# Editing a nanobody against a DUF2750 domain-containing protein

The target is a DUF2750 domain-containing protein from Planctobacterium marinum.

Target sequence: MDKNIQDLLNQPAEQRYNYLINQVKQHQQIWILADDVGAVMFNSEQEDCIGIWPDEAMAQLWCTDDWDHCKPMPITIDKWLKDWIPGLEEDEVSILVMPDSNDEGVVVEPWELAERLK

Starting nanobody, numbered sequentially along the chain: QVQLVESGGGVVQTGDSLMLSCTVSGHIFSTLSSGWFRQTPRKQREFVAAIRRRGGSTIYGNSVKGRFTVSRDNAKNMVYLRMNSLKPEDTAVYFCAVGRLTIVGGIPIHNWLYWGQGTQVTVSS

This is the structural model for those sequences.
Amino acid sequence: MDKNIQDLLNQPAEQRYNYLINQVKQHQQIWILADDVGAVMFNSEQEDCIGIWPDEAMAQLWCTDDWDHCKPMPITIDKWLKDWIPGLEEDEVSILVMPDSNDEGVVVEPWELAERLK
Amino acid sequence: QVQLVESGGGVVQTGDSLMLSCTVSGHIFSTLSSGWFRQTPRKQREFVAAIRRRGGSTIYGNSVKGRFTVSRDNAKNMVYLRMNSLKPEDTAVYFCAVGRLTIVGGIPIHNWLYWGQGTQVTVSS
């Protein structure tokens, strides 16, 4: 395991959120987890969430145990803002940002993330 | 308690049709979307079909598109899978599941919460 990735995942959730925003703006894409059905949803504190990661390597770390059948999938910022944000808002799906080993991370509404990415 | 019981499996010939049913006990059926999966001994569980609780939007795995049809009856708490043009490759244990499902950006987003015990479908040459 990359020591730099491990150190980042040990940081507080809000710091991971700031890191994700910077990386997504720089690379112009967001990573999610997908399987043969489609994107996988997380249940975090009684909320339906989709997990997001700043790059393939970090999303790949989640493809273990219960998620070992998943693969990272990139979404461009343009498609994210145009198609995903409105759809997630309509179906009341929240966003879980870079969850740690306890499945914890910042949970934001799609419009909040969109504002940070603009 | 939520229990899912599949029925309608059996042995059929290549080219035949078969309809599977799944009865879902409990009050939460109307709040959940439904799906079908299948499993052979040597492979991971494969997605077959799903139908949203509202509006009836359906999604199919690539290997069954055009041959299988999923439907549900909310009044009876039942989910159906009509399988046409069956092939030996369709031989598997078929599982009913219920959970959360939405479609965003043309892609399903899902979490399957409850599963049945499965029913065997065998397609002979």

All structures and effects described here are predictions from a structural model, plausible but untested by experiment.

## I109V

The binder's Ile109, in the CDR3 loop, rests against the target's Ala39, Met41 and Trp84. Should I109V be a priority when choosing which binders to make?

Yes, predicted binding rises. This mutant becomes the incumbent, the best design so far and the base for further edits. Valine keeps all three partners, while the binder's Val104 and Ile107 lose touch with target Leu88 and Trp84, respectively. The contacts do not explain the gain, though the smaller side chain may fit more comfortably.

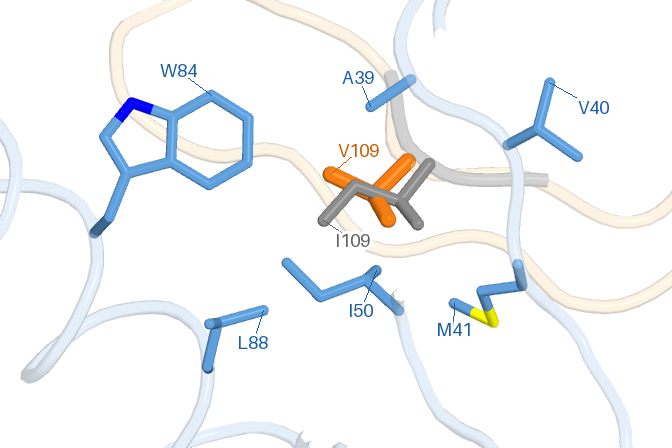
I109V beside Ala39, Met41 and Trp84, with the old side chain gray, the new one orange and target residues blue. Here and below, any dashes link polar atoms that lie close in one sampled model; only those that persist from model to model count as bonds in the text.

## V104G

Val104 in the binder's CDR3 lies against Asp83, Trp84 and Gly87 on a target helix. In which direction, if any, does V104G change binding?

Sharply downward, the model predicts, so valine stays. The mutant cannot be placed reliably on the target. Glycine probably leaves the helix uncovered and makes the loop floppier.

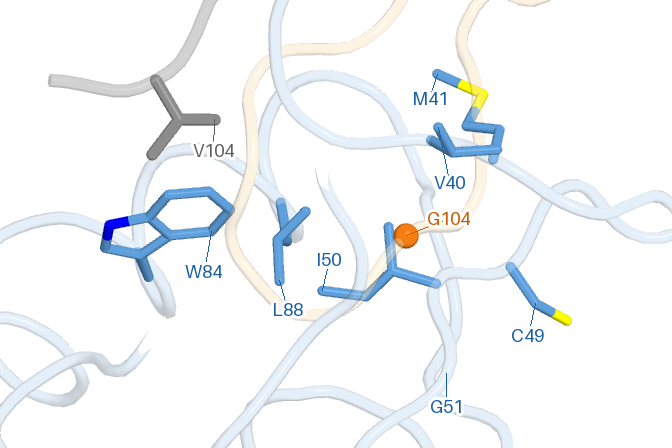
V104G laid onto the earlier pose, near target Val40, Met41, Ile50 and Trp84.

## V104E

Suppose the incumbent acquires V104E, replacing the same valine that touches target Asp83, Trp84 and Gly87. Which way would binding move?

Far downward, most likely, and the edit is dropped. No dependable binding arrangement emerges. Glutamate probably suffers twice, bringing charge to a nonpolar contact and sitting near the like-charged Asp83.

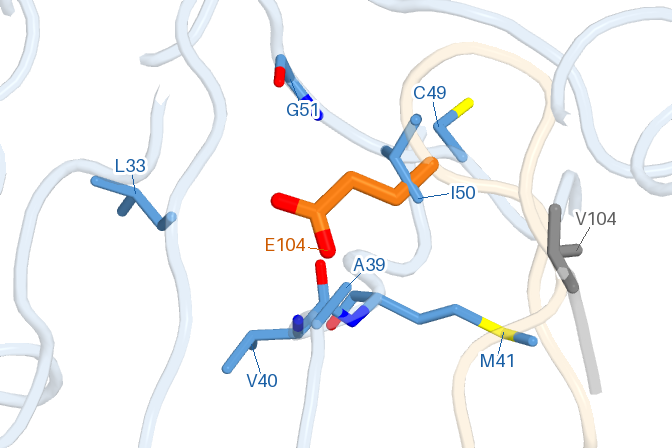
V104E superimposed on the earlier pose, near target Ala39, Val40, Met41 and Ile50.

## H110F

The binder's CDR3 residue His110 hydrogen-bonds to target Asp35, touches Val37 and Gly38, and pairs backbone to backbone with Ala39 and Met41. Is H110F an improvement over the incumbent?

No, it is a long step backward in predicted binding, and the model finds no convincing complex. Phenylalanine keeps a flat ring but cannot donate a hydrogen bond to Asp35, which may be the decisive loss.

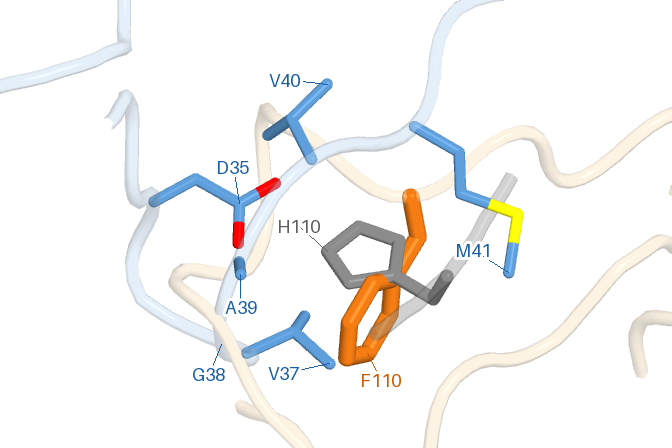
H110F placed on the earlier pose, beside target Asp35, Val37 and Gly38.

## H110M

H110M replaces that same histidine, the partner of target Asp35, Val37 and Gly38, with methionine. Does it deserve priority?

No, computed binding falls steeply, so histidine remains. The mutant's position on the target is uncertain. Methionine offers neither a ring nor a side-chain donor, so it probably anchors this stretch of CDR3 poorly.

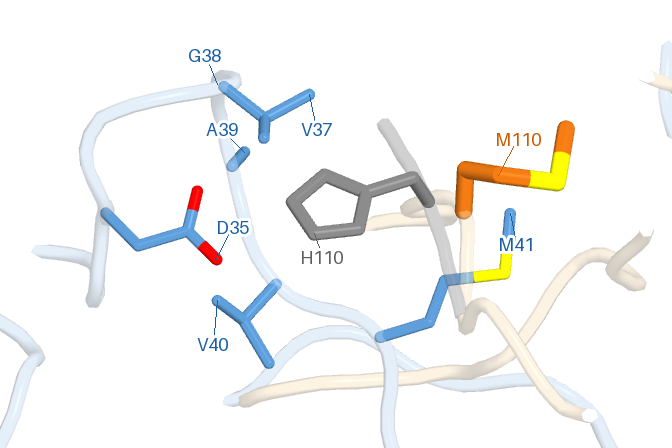
H110M overlaid on the earlier pose, beside target Asp35, Val37 and Gly38.

## V109T

The incumbent's Val109 contacts target Ala39, Met41 and Trp84. What direction does binding take with V109T?

Downward, by a large predicted margin, and valine is kept. No reliable complex results. Threonine has nearly valine's shape, so the likely culprit is its hydroxyl, which is costly to bury among nonpolar neighbors.

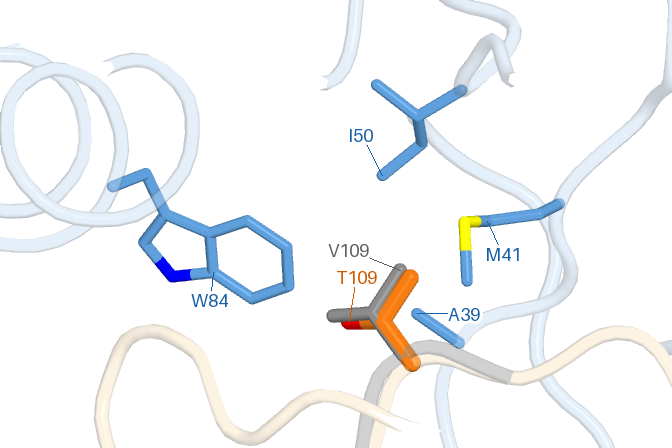
V109T with target Ala39, Met41, Ile50 and Trp84.

## I107G

Ile107 in the binder's CDR3 leans on target Gly38. If the incumbent acquires I107G, where would binding go?

Most likely a long way down, so the edit is discarded. The model cannot settle on a placement. One small contact hardly explains so large a loss; isoleucine may also shield nearby nonpolar surface or steady the loop.

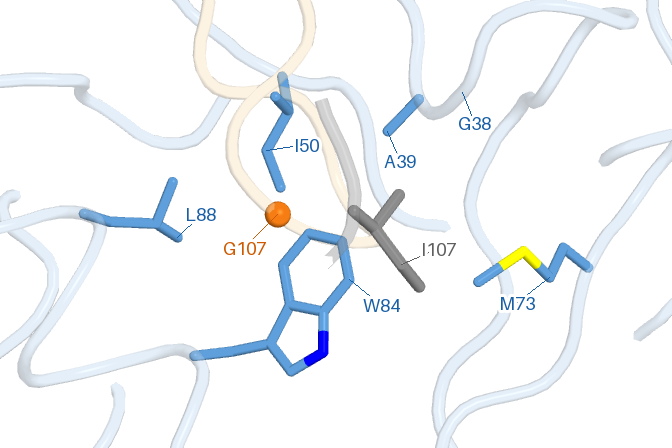
I107G laid onto the earlier pose, near target Gly38, Met73 and Trp84.

## N111R

The binder's Asn111, also in CDR3, touches target Met41. Does N111R improve on the incumbent?

Yes, it is a predicted improvement and becomes the new incumbent. Arginine keeps the Met41 contact, reaches target Asn43 and forms a salt bridge with Asp48. Its length and positive charge probably let it use an acidic partner beyond asparagine's reach.

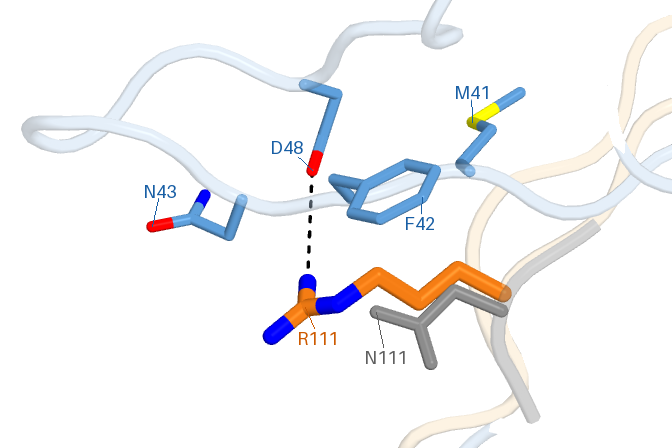
N111R with target Met41, Phe42, Asn43 and Asp48.

## H110R

The binder's His110 still bonds to target Asp35 and lies against Val37 and Gly38. Should H110R be high on the list to make?

No, expected binding drops heavily, and histidine stays. The mutant has no trustworthy placement. Arginine could in principle pair with aspartate, so this site seems to need a particular shape as well as a donor, and a long, flexible chain may not fit.

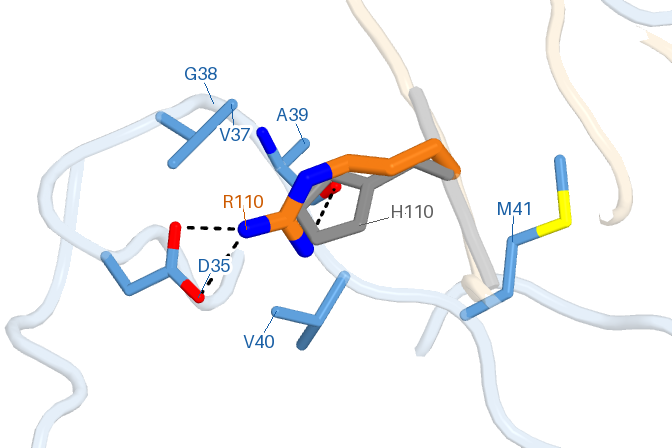
H110R with target Asp35, Val37, Gly38 and Ala39.

## R100V

The binder's CDR3 residue Arg100 lies against target Met41 and Asp48, forms a salt bridge with Asp48 and hydrogen-bonds to the backbone of Asp91. Which way, if at all, does R100V shift binding?

Strongly downward in the prediction, so arginine is retained. The model no longer docks the binder with confidence. Short, uncharged valine can supply neither polar link, which likely explains the loss.

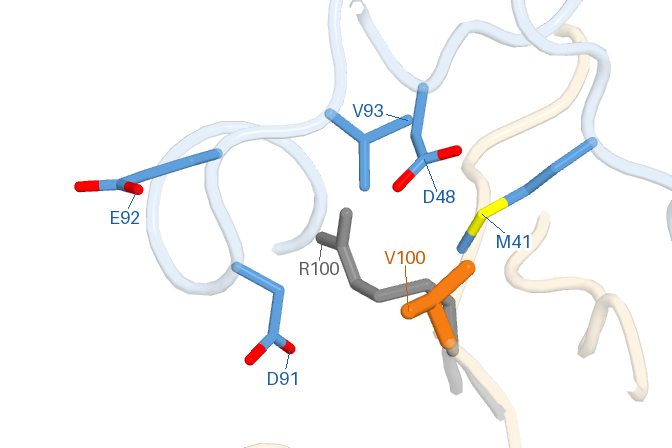
R100V superimposed on the earlier pose, near target Met41, Asp48 and Asp91.

## V104I

The binder's Val104 meets target Asp83, Trp84 and Gly87. Were the incumbent to acquire V104I, which way would binding move?

Upward, most likely, and this mutant takes over as the incumbent. Isoleucine keeps those three contacts and adds target Leu88. Its extra carbon seems to cover the helix more fully while preserving valine's branched, nonpolar character.

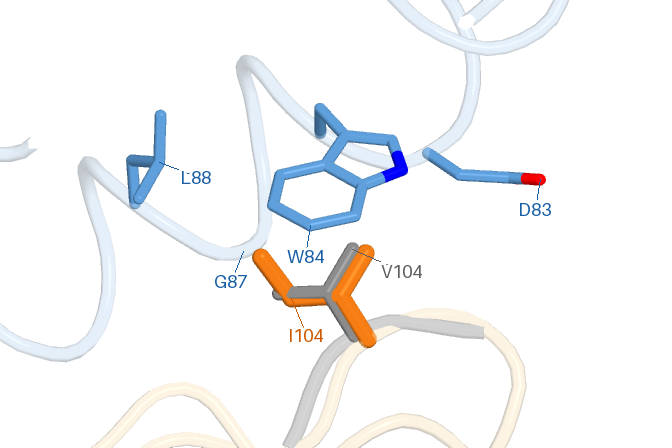
V104I with target Asp83, Trp84, Gly87 and Leu88.

## H110Y

Besides touching target Val37 and Gly38, the binder's His110 hydrogen-bonds to Asp35 and to the backbone of Ala39 and Met41. Is H110Y an advance on the incumbent?

No, it is a predicted step backward and is not kept. Tyrosine preserves all those contacts and adds target Val40, but the binder's Arg52, in CDR2, loses its salt bridge to target Glu90. A ring with a donor may be why tyrosine fares less badly than phenylalanine, methionine or arginine, while its bulk may nudge the binder out of position.

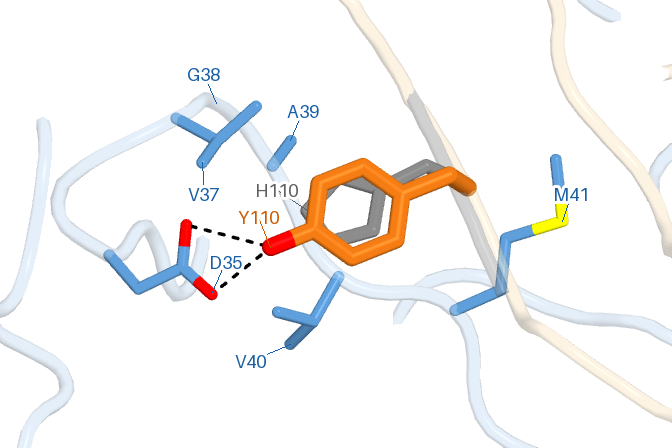
H110Y with target Asp35, Val37, Gly38 and Val40.

## I107R

In the current incumbent, Ile107 rests on target Met73. Is I107R worth prioritizing?

No, modelled binding falls a long way, so isoleucine stays. No credible complex is found. A charged group probably suits the methionine surface poorly; together with the glycine result, this suggests the position needs nonpolar bulk.

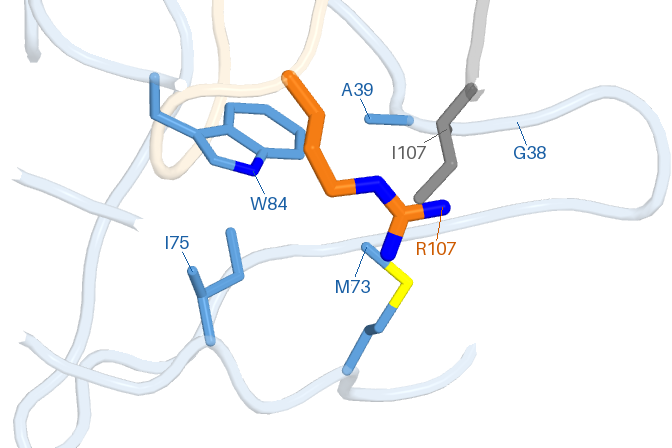
I107R placed on the earlier pose, near target Gly38, Met73 and Trp84.

## I104P

The binder's Ile104 spans target Asp83, Trp84, Gly87 and Leu88. In which direction does I104P take binding?

Downward, according to the model, and the incumbent stands. Proline touches only Trp84. The binder's Thr102 gains a hydrogen bond to the backbone of target Gly87 and its Ile107 regains Trp84, but these apparently do not make up for the compact ring covering less of the helix.

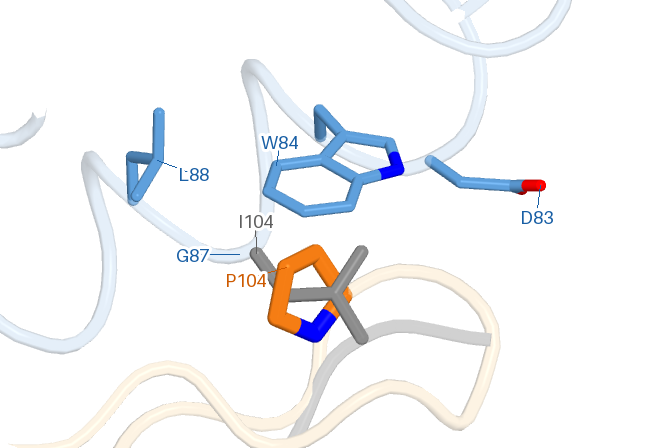
I104P with target Asp83, Trp84, Gly87 and Leu88.

## L101D

Leu101 in the binder's CDR3 only grazes target Met41 and Asp91. If the incumbent takes on L101D, where would binding head?

Far downward, most likely, so leucine remains. Aspartate makes no lasting target contact. Although the binder's Ile107 picks up Trp84, its Arg52 loses salt bridges to Glu90 and Asp91, and its Ile104 loses Asp83. A negative charge near this acidic surface may be repelled, or leucine may be needed to support the loop.

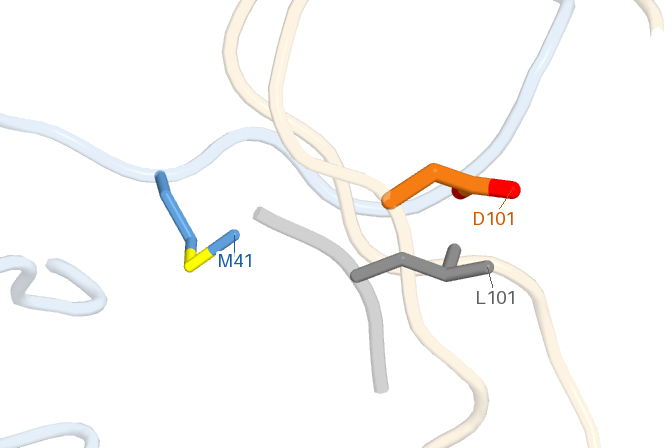
L101D beside target Met41.

## P108L

The binder's CDR3 residue Pro108 sits against target Val37 and Gly38 and shares a backbone hydrogen bond with Ala39. Is P108L an improvement over the incumbent?

Yes, predicted binding improves, making this mutant the incumbent. Leucine keeps only the backbone bond. Meanwhile the binder's Arg100 gains a hydrogen bond to the backbone of target Glu92 and loses contact with Met41. The contacts at position 108 do not explain the gain; removing proline's constraint may let the loop settle better.

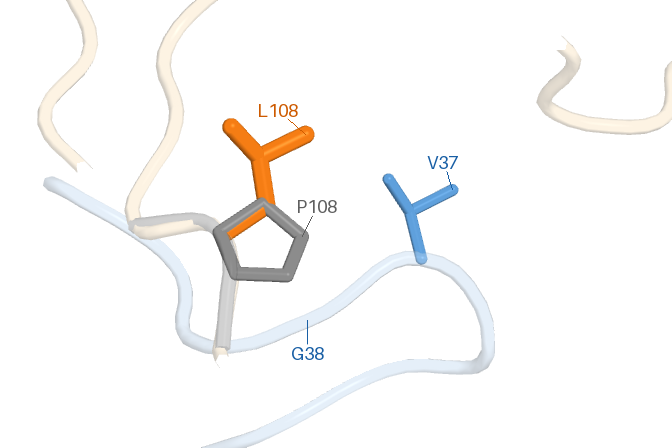
P108L with target Val37 and Gly38.

## R111Y

The binder's Arg111 now lies along target Met41, Phe42 and Asn43 and forms a salt bridge with Asp48. Should R111Y be given priority?

No, computed binding falls sharply, and arginine is kept. Tyrosine still touches Met41 and Asn43 but loses Phe42 and the salt bridge, while the binder's Arg100 loses its bonds to the backbone of target Asp91 and Glu92. As with the original asparagine, a neutral side chain appears to be no match for a positive one here.

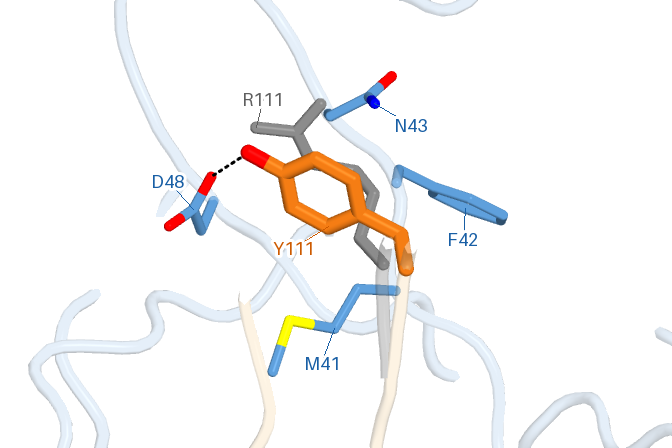
R111Y with target Met41, Phe42, Asn43 and Asp48.

## V109D

The binder's Val109 remains against target Ala39, Met41 and Trp84. What direction does binding take with V109D?

Steeply downward in the model, so valine stays. The mutant has no dependable placement. Burying a carboxylate among these nonpolar residues is probably costly, in line with the threonine result.

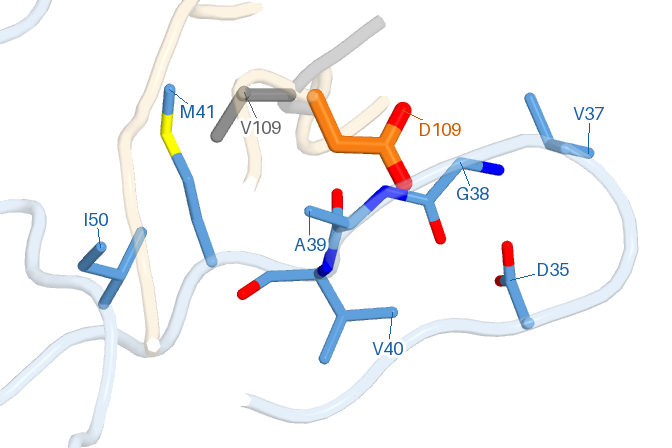
V109D overlaid on the earlier pose, near target Ala39, Val40, Met41 and Ile50.

## The best design and what the target wants

The best design carries I109V, N111R, V104I and P108L. Its interface is modelled with confidence, and its predicted binding is far better than the starting nanobody's.

Final sequence: QVQLVESGGGVVQTGDSLMLSCTVSGHIFSTLSSGWFRQTPRKQREFVAAIRRRGGSTIYGNSVKGRFTVSRDNAKNMVYLRMNSLKPEDTAVYFCAVGRLTIIGGILVHRWLYWGQGTQVTVSS

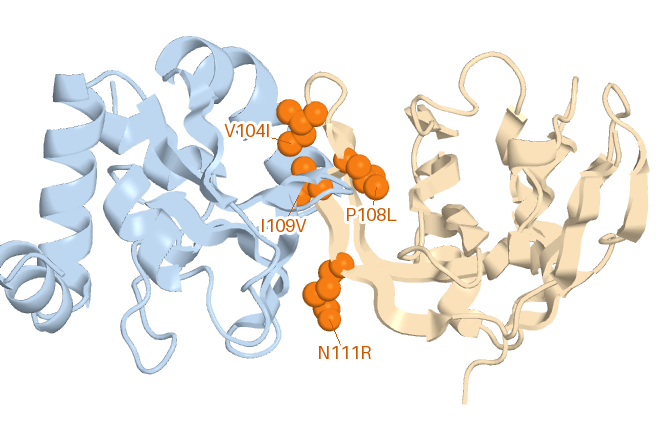
The final complex, with the target pale blue, the binder pale orange and side chains that differ from the start as orange spheres.

The predictions favor a CDR3 that pairs its backbone with a target strand, through binder positions 108 and 110 and target Ala39 and Met41. Leucine is preferred to proline at 108. Histidine is the best residue tried at 110, probably because a compact ring with a donor suits target Asp35.

Around that pairing, the model favors branched, nonpolar binder side chains: isoleucine at 104 against the helix bearing Trp84 and Leu88, isoleucine at 107 against Met73, and valine at 109 against Ala39, Met41 and Trp84.

For the target's acidic residues, the predictions favor positive charge, with the binder's Arg100 and Arg111 both engaging Asp48. The final model also has binder Arg52 pairing with Glu90 and Asp91, Arg54 with Glu92, Thr102 bonding to Asp91 and framework Phe47 touching Val37, though no edit tests these positions.

The changes predicted to hurt binding are glycine or charge at 104 and 107, proline at 104, polar groups at 109, aspartate at 101, the replacements tried for His110, and neutral substitutes for either Asp48-binding arginine.